# Side-chain changes in a minibinder against an Agrococcus DUF1257 protein

The starting design is an 82-residue minibinder that lays its first strand alongside a strand of the target, a DUF1257 domain-containing protein from Agrococcus. Its second strand, a loop and its first helix cover an adjoining target helix. All structures and binding outcomes here are computed, not measured.

Target sequence: MSVELVLIPLGIAAIAAQRAARATSVCERCRATVVGDQGLATETLAALGWRVLRNEIGAIDVETPAGRSTFRLVGEVMLARVDGAPEHVTLAMISEFDRMAGLVLQHRGVARARAQAEAMGMRLIEQQSVDGEIRLVFEEA

Starting binder: EKKRVTFRILPIFSFSDGKYKIIMIIEYGNGKVRVFNLDKVSDNFFEIFLTDEDDGEPEEELEELLKEAEELEEEEEEEEEE

Predicted complex (target, then binder):
Amino acid sequence: MSVELVLIPLGIAAIAAQRAARATSVCERCRATVVGDQGLATETLAALGWRVLRNEIGAIDVETPAGRSTFRLVGEVMLARVDGAPEHVTLAMISEFDRMAGLVLQHRGVARARAQAEAMGMRLIEQQSVDGEIRLVFEEA
Amino acid sequence: EKKRVTFRILPIFSFSDGKYKIIMIIEYGNGKVRVFNLDKVSDNFFEIFLTDEDDGEPEEELEELLKEAEELEEEEEEEEEE
């Protein structure tokens, strides 16, 4: 099982959000990310090390390696674009953002699972990241 | 008689929900495997599974999520203009 199956293209709900955002001019030429929540988006941007220029509810402006970029929450979908760039540049930036969002969520799950296992007296003896999966081996102390 | 358990943790995108899910696979030393959506598991639930008690039904969501991803791949091909 690989994380690549998780990052395959947009779902139906995300496509609908893109069409709605275009129709209302909220985010022109924007494409959907896999993120639907401001907090996750903010944490993801921080993990990428991209400089946040403005962070308001539903509206984040950020400087990315691909250029200045606009993130806008429409419904439960965060849409984004690289300002003034062709679509393939926007999609590449979003692909990197989406991958990091998955890693952020994975790290949250790992931290929670480790904390709970250790609270029950298990000791972590191995942690390994392979093929988009994190493996934690615990041994009873 | 030290027990070992392996957690395998990975993100999966749910196309029906439009959100990531974090899947946790627990592999016990005796070869048993259980699969859970980590976001739905309470902290009390960890205690039950780590004591190796088998009094709940595991969720088998992974295969369904993979099937949804394959179906949506077909729909995205139709949605691209032309």
């Amino acid at each position: 099982m690989s994380v690549e199956l998780v990052l395959i293209p947009l779902g139906i709900a995300a496509i609908a959000a893109q069409r709605a955002a275009r129709a209302t001019s909220v985010c022109e030429r924007c494409r959907a990310t896999v993120v639907g929540d401001q907090g996750l988006a903010t944490e993801t941007l921080a993990a990428l090390g991209w400089r946040v220029l403005r962070n308001e509810i539903g509206a984040i402006d950020v400087e990315t390696p691909a250029g200045r970029s606009t993130f806008r929450l429409v419904g439960e979908v965060m849409l984004a674009r690289v300002d003034g760039a062709p679509e393939h540049v926007t999609l590449a930036m979003i692909s990197e953002f989406d991958r990091m969002a998955g890693l952020v969520l994975q790290h949250r799950g790992v931290a929670r699972a480790r904390a709970q296992a250790e609270a029950m007296g298990m000791r972590l003896i191995e942690q390994q990241s392979v093929d988009g999966e994190i493996r934690l081996v615990f041994e009873e102390a | 008689e030290k027990k070992r358990v392996t957690f395998r943790i990975l993100p999966i995108f749910s196309f029906s929900d439009g959100k990531y899910k974090i899947i946790m696979i627990i592999e016990y030393g005796n070869g048993k495997v259980r699969v859970f959506n980590l976001d739905k598991v309470s902290d009390n639930f960890f205690e039950i599974f780590l004591t190796d008690e088998d009094d709940g039904e595991p969720e088998e969501e992974l295969e369904e999520l993979l099937k949804e991803a394959e179906e949506l791949e077909e729909e995205e091909e139709e949605e691209e203009e032309e």

Binder Val5, Phe7 and Ile9 pair through their backbones with target Phe138, Leu136 and Ile134. Binder Arg8 and Asp43 form salt bridges with target Glu133 and Arg112, respectively. All mutations are in the binder, and each mutant is compared with the parent sequence, the best design up to that point.

## 1. F13Y

Phe13, in the first strand, packs against target Val34. With F13Y, binding is expected to increase, and the mutant becomes the parent sequence. Tyr13 keeps that packing and hydrogen-bonds to the backbone of target Gly11, while binder Tyr20 gains backbone pairing with target Val34. The added hydroxyl probably supplies a polar anchor without sacrificing the ring.

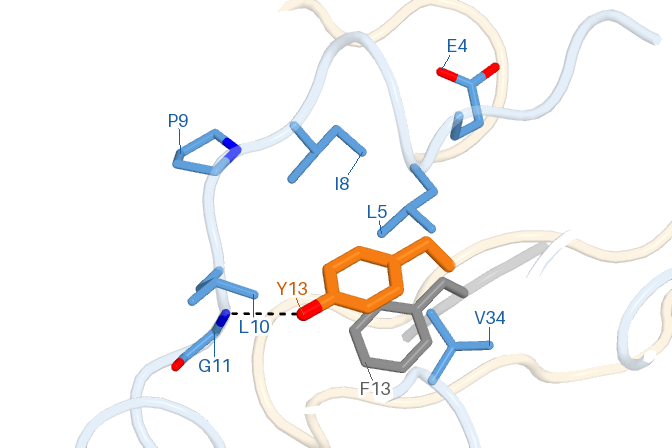
F13Y near target Gly11 and Val34, with the old side chain gray, the new one orange and target residues blue. The close-ups each come from a single predicted structure, whose polar contacts are dashed; some don't hold up in repeat predictions, and the text doesn't count them.

## 2. L10M/F46L

Leu10, in the first strand, packs on target Glu133; Phe46, in the first helix, contacts target Arg112, Ala113 and Gln116. The predicted change in binding is an increase, and both mutations are carried forward. Met10 still meets Glu133. Leu46 trades Arg112 for target Ala117, and the backbones of binder residues 43, 45 and 46 gain hydrogen bonds to Gln116, although binder Arg4 loses its contacts. The smaller leucine may let the helices settle together, but neither mutation is isolated.

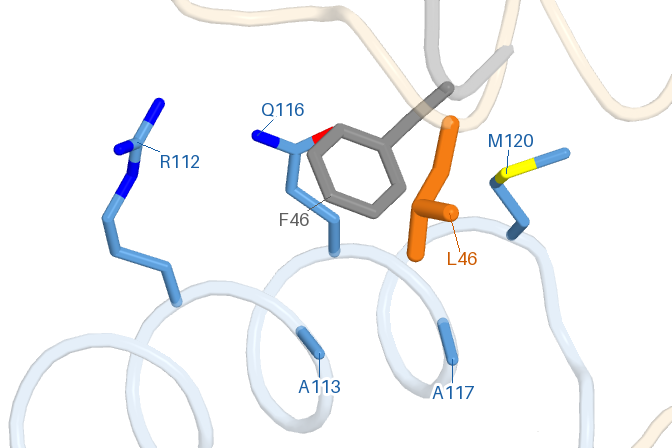
F46L beside target Arg112, Ala113, Gln116 and Ala117.

## 3. L38D

Loop residue Leu38 packs on target Gly109, and its backbone hydrogen-bonds to target Arg112. In predicted binding, L38D is a step backward. Asp38 makes no lasting contact, and binder Phe7, Ile9 and Leu46 lose some packing. Despite the nearby arginine, a short charged group seems a poor replacement for leucine over the exposed helix surface at glycine.

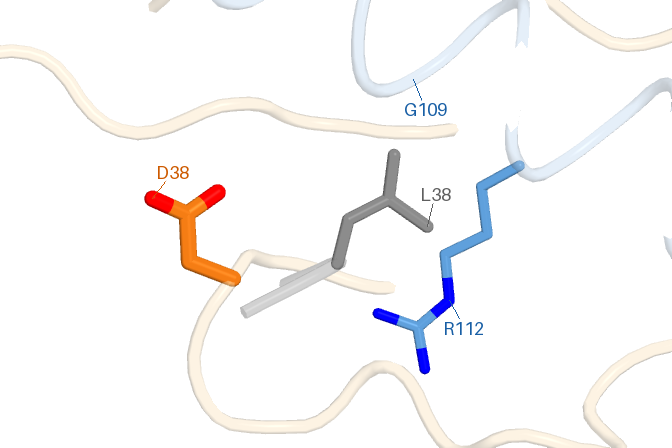
L38D near target Gly109 and Arg112.

## 4. F15E/N44D

Both positions lie in loops: Phe15 packs on target Leu10 and Gly11 and pairs with the target Ile12 backbone, while Asn44 grazes target Gln116. The computed verdict is steady binding, so the parent sequence stays. Glu15 loses only the Leu10 contact, and Asp44 remains marginal. Backbone pairing may matter more here than the ring.

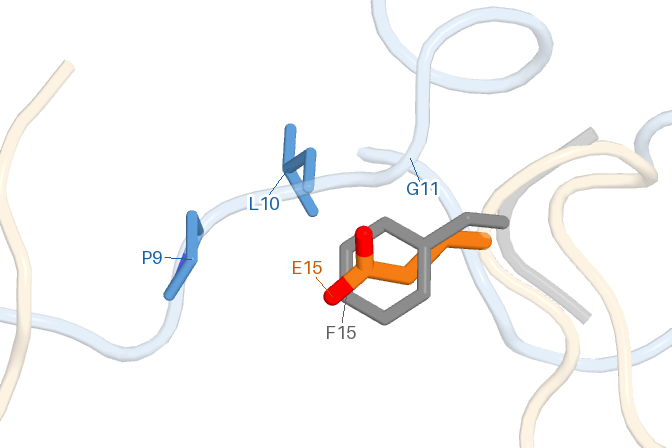
F15E beside target Leu10 and Gly11.

## 5. D43H/E76L

Loop residue Asp43 hydrogen-bonds through its backbone to target Gln116; Glu76, in the second helix, has no stable target contact. This mutant is expected to bind less well than the parent sequence. His43 keeps the hydrogen bond, Leu76 brushes target Ile15, and binder Leu46 loses target Ala113. Removing a negative charge near target Arg112 may contribute, though the mutations cannot be separated.

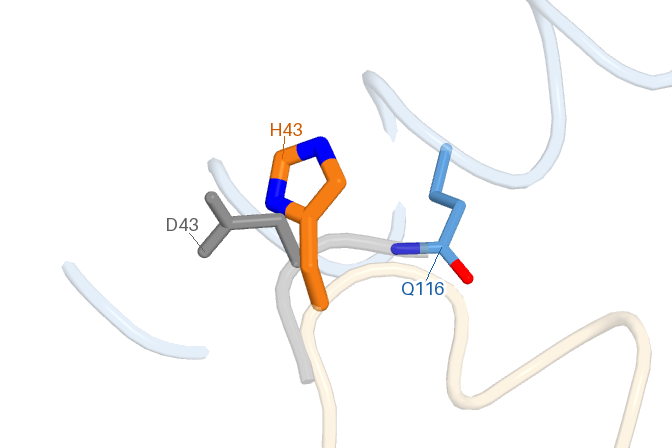
D43H beside target Gln116.

## 6. G18W

Gly18, in the second strand, lightly touches target Ala13, Ala14, Thr33, Val34 and Val77. Predicted binding is essentially unchanged, and G18W is not kept. Trp18 packs on target Gly11, but binder Tyr20 loses its backbone pairing with Val34. The large ring's gain may be offset by that disturbance.

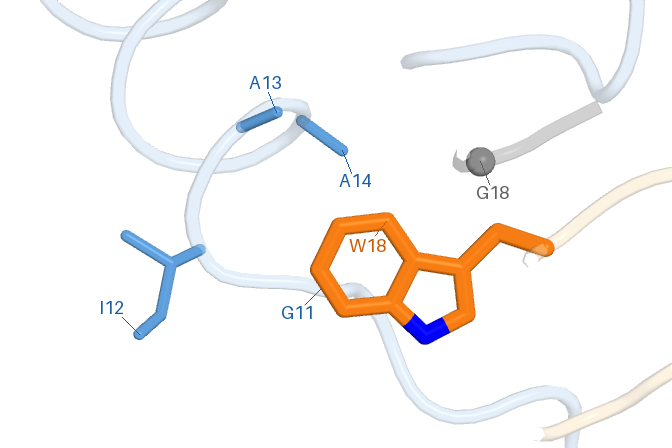
G18W near target Gly11, Ala13 and Ala14.

## 7. F7R/I22N

Phe7, in the first strand, packs among target Ala113, Leu136 and Phe138; Ile22, in the second, rests on target Leu105. The pair is predicted to be a large setback. No reliable bound arrangement emerges, so new contacts cannot be assigned. Charged and polar groups probably suit these nonpolar surfaces poorly, though either mutation could dominate.

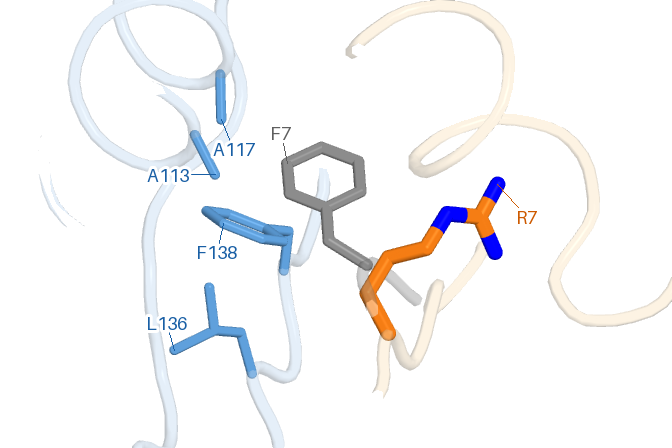
F7R among target Ala113, Leu136 and Phe138.

## 8. I22F/D43N

Ile22 contacts target Leu105, and the Asp43 backbone bonds to target Gln116. Modelled binding worsens sharply, and the binder cannot be placed with confidence. Phenylalanine preserves nonpolar character but may be too bulky, while asparagine removes a charge. Either could be responsible.

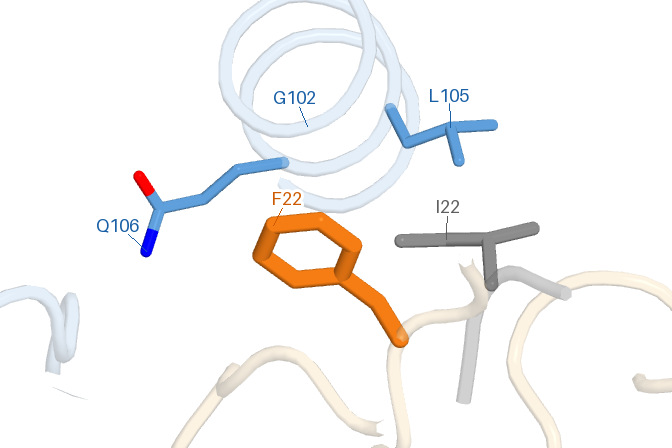
I22F near target Gly102, Leu105 and Gln106.

## 9. M24Y

Met24, in the second strand, only skims target Ala113. With M24Y, binding is expected to fall steeply. Tyr24 packs on target Gly109 and hydrogen-bonds to its backbone, but binder Ile9 loses packing on target Gln106 and binder Leu46 loses Ala113. The rigid ring may crowd its neighbors, although these contacts do not fully explain the size of the loss.

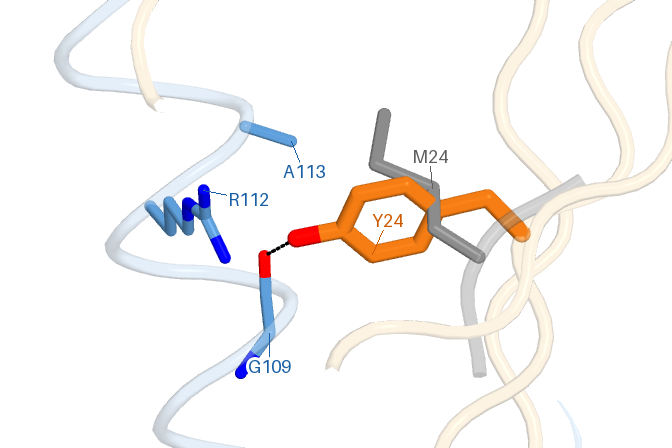
M24Y beside target Gly109, Arg112 and Ala113.

## 10. I9T

Ile9, in the first strand, packs on target Gln106, Gly109 and Val110, with backbone hydrogen bonds to target Gln106 and Ile134. The predicted change is a large decrease in binding. The mutant has no dependable docked structure. Threonine retains the branching but is smaller and polar, so it probably underfills this site where strand and helix meet.

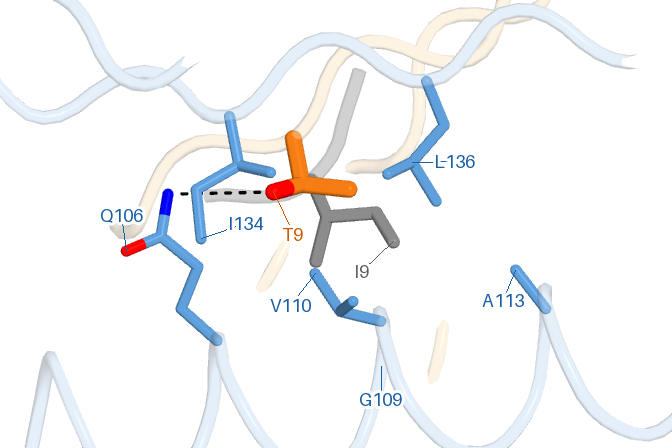
I9T among target Gln106, Gly109, Val110 and Ile134.

## 11. R8Y/E73V

Arg8, in the first strand, forms a salt bridge with target Glu133; Glu73, in the second helix, makes no steady contact. In predicted binding, this mutant falls far behind the parent sequence. Tyr8 packs on Glu133 and target Arg135 but cannot pair charges, and Val73 stays off the target. The lost salt bridge is a plausible cause, though valine could also unsettle the binder helix.

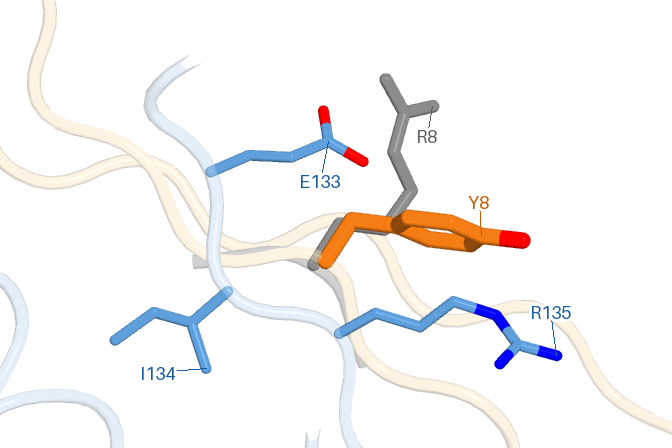
R8Y beside target Glu133 and Arg135.

## 12. E79V/E82M

Glu79, in the second helix, and the terminal Glu82 lack persistent target contacts. Computed binding holds steady, and neither mutation is retained. Val79 and Met82 also stay clear, presumably leaving their nonpolar groups nothing on the target to cover.

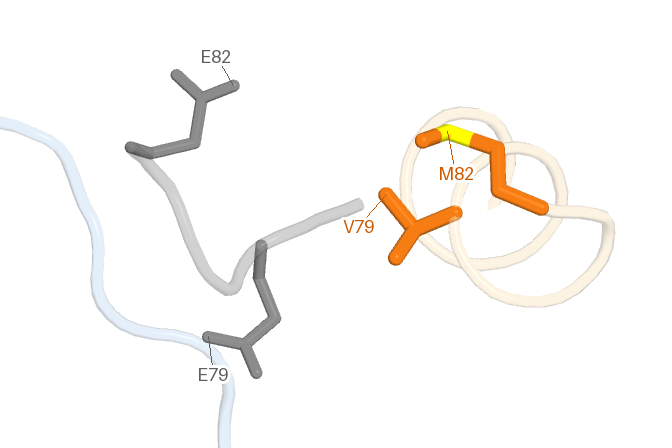
E79V/E82M, with the old binder overlaid on the new pose and no target residue close enough to draw.

## 13. E82R

Glu82 ends the chain without engaging the target. With E82R, binding is expected to stay level, leaving the parent sequence in place. Arg82 finds no partner either, which suggests that charge matters little here.

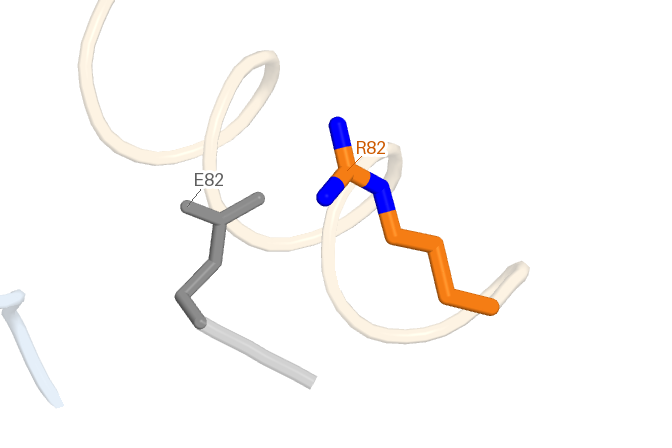
E82R, with the old binder overlaid on the new pose and no target residue near enough to show.

## 14. M10Q/E76K

Met10 packs on target Glu133, while Glu76 sits off the interface. No appreciable change in binding is predicted, and the pair is not adopted. Gln10 keeps the packing and adds a hydrogen bond to Glu133; Lys76 makes no steady contact. The new bond may merely replace bonds to water.

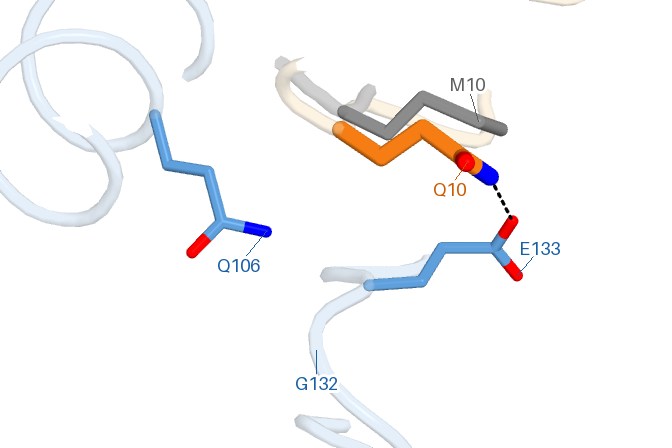
M10Q beside target Glu133.

## 15. Y20M/K21I

In the second strand, Tyr20 pairs with the target Val34 backbone and packs on target Val34, Gly102 and Leu105; Lys21 has no stable contact. In predicted binding, the mutant is an improvement, and it becomes the parent sequence. Met20 keeps these contacts except Gly102, and Ile21 just reaches Leu105. Flexible methionine may fit better, or isoleucine may stabilize the strand; the contacts do not settle which.

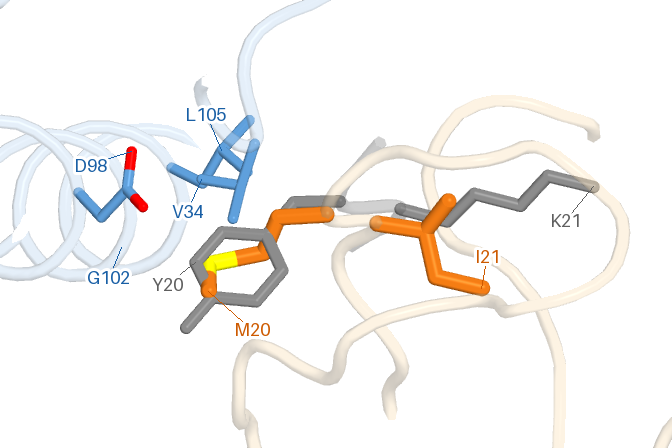
Y20M/K21I near target Val34, Gly102 and Leu105.

## 16. K3I/L46P

Loop residue Lys3 packs and pairs backbones with target Glu140; Leu46 contacts target Ala113, Gln116 and Ala117. The computed verdict is weaker binding, so the parent sequence stands. Ile3 keeps only the backbone pairing. Pro46 loses leucine's contacts, including its backbone hydrogen bond to Gln116, and meets target Met120 instead. Proline lacks an amide hydrogen and may distort the helix, though K3I could contribute.

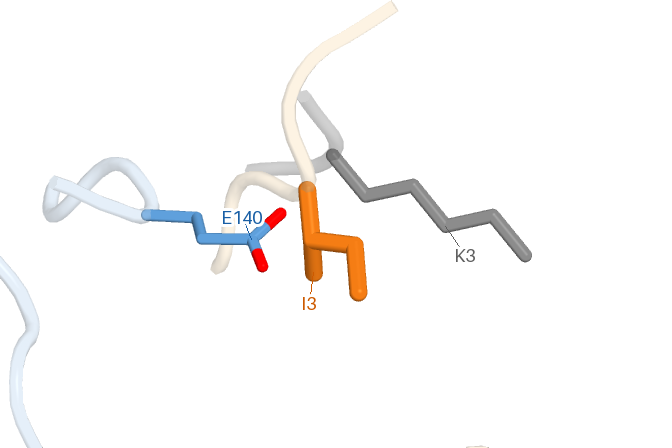
K3I beside target Glu140.

## What the target wants from a binder

The best design carries L10M/F13Y/Y20M/K21I/F46L and is predicted to bind far better than the start, with a confidently modelled interface.

Final binder: EKKRVTFRIMPIYSFSDGKMIIIMIIEYGNGKVRVFNLDKVSDNFLEIFLTDEDDGEPEEELEELLKEAEELEEEEEEEEEE

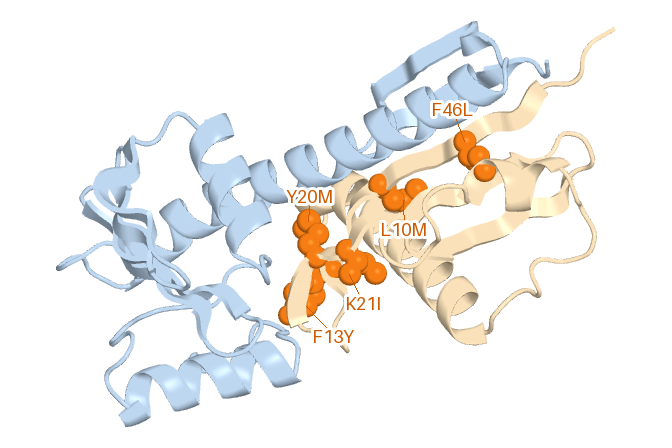
The final complex, with the target pale blue, the binder pale orange and side chains that differ from the start as orange spheres.

The predictions favor a binder strand paired with target Ile134, Leu136 and Phe138, with nonpolar side chains covering the neighboring helix. Ile9 and Leu38 have the clearest support, from single mutations. Paired mutations suggest keeping aromatic Phe7, aliphatic Ile22, positive Arg8 opposite target Glu133, and negative Asp43, which forms a salt bridge with target Arg112 in the final model.

Tyrosine is favored at binder position 13, although its hydrogen bond to target Gly11 does not persist in the final model. Leu46, Met20 and Ile21 belong to favorable pairs, and position 10 accepts methionine or glutamine.

The predictions argue against polar replacements in the nonpolar patch, a bulky ring at position 24 and, less certainly, a ring at 22 or proline at 46. The changes at binder positions 15, 18, 44, 79 and 82 bring no predicted gain.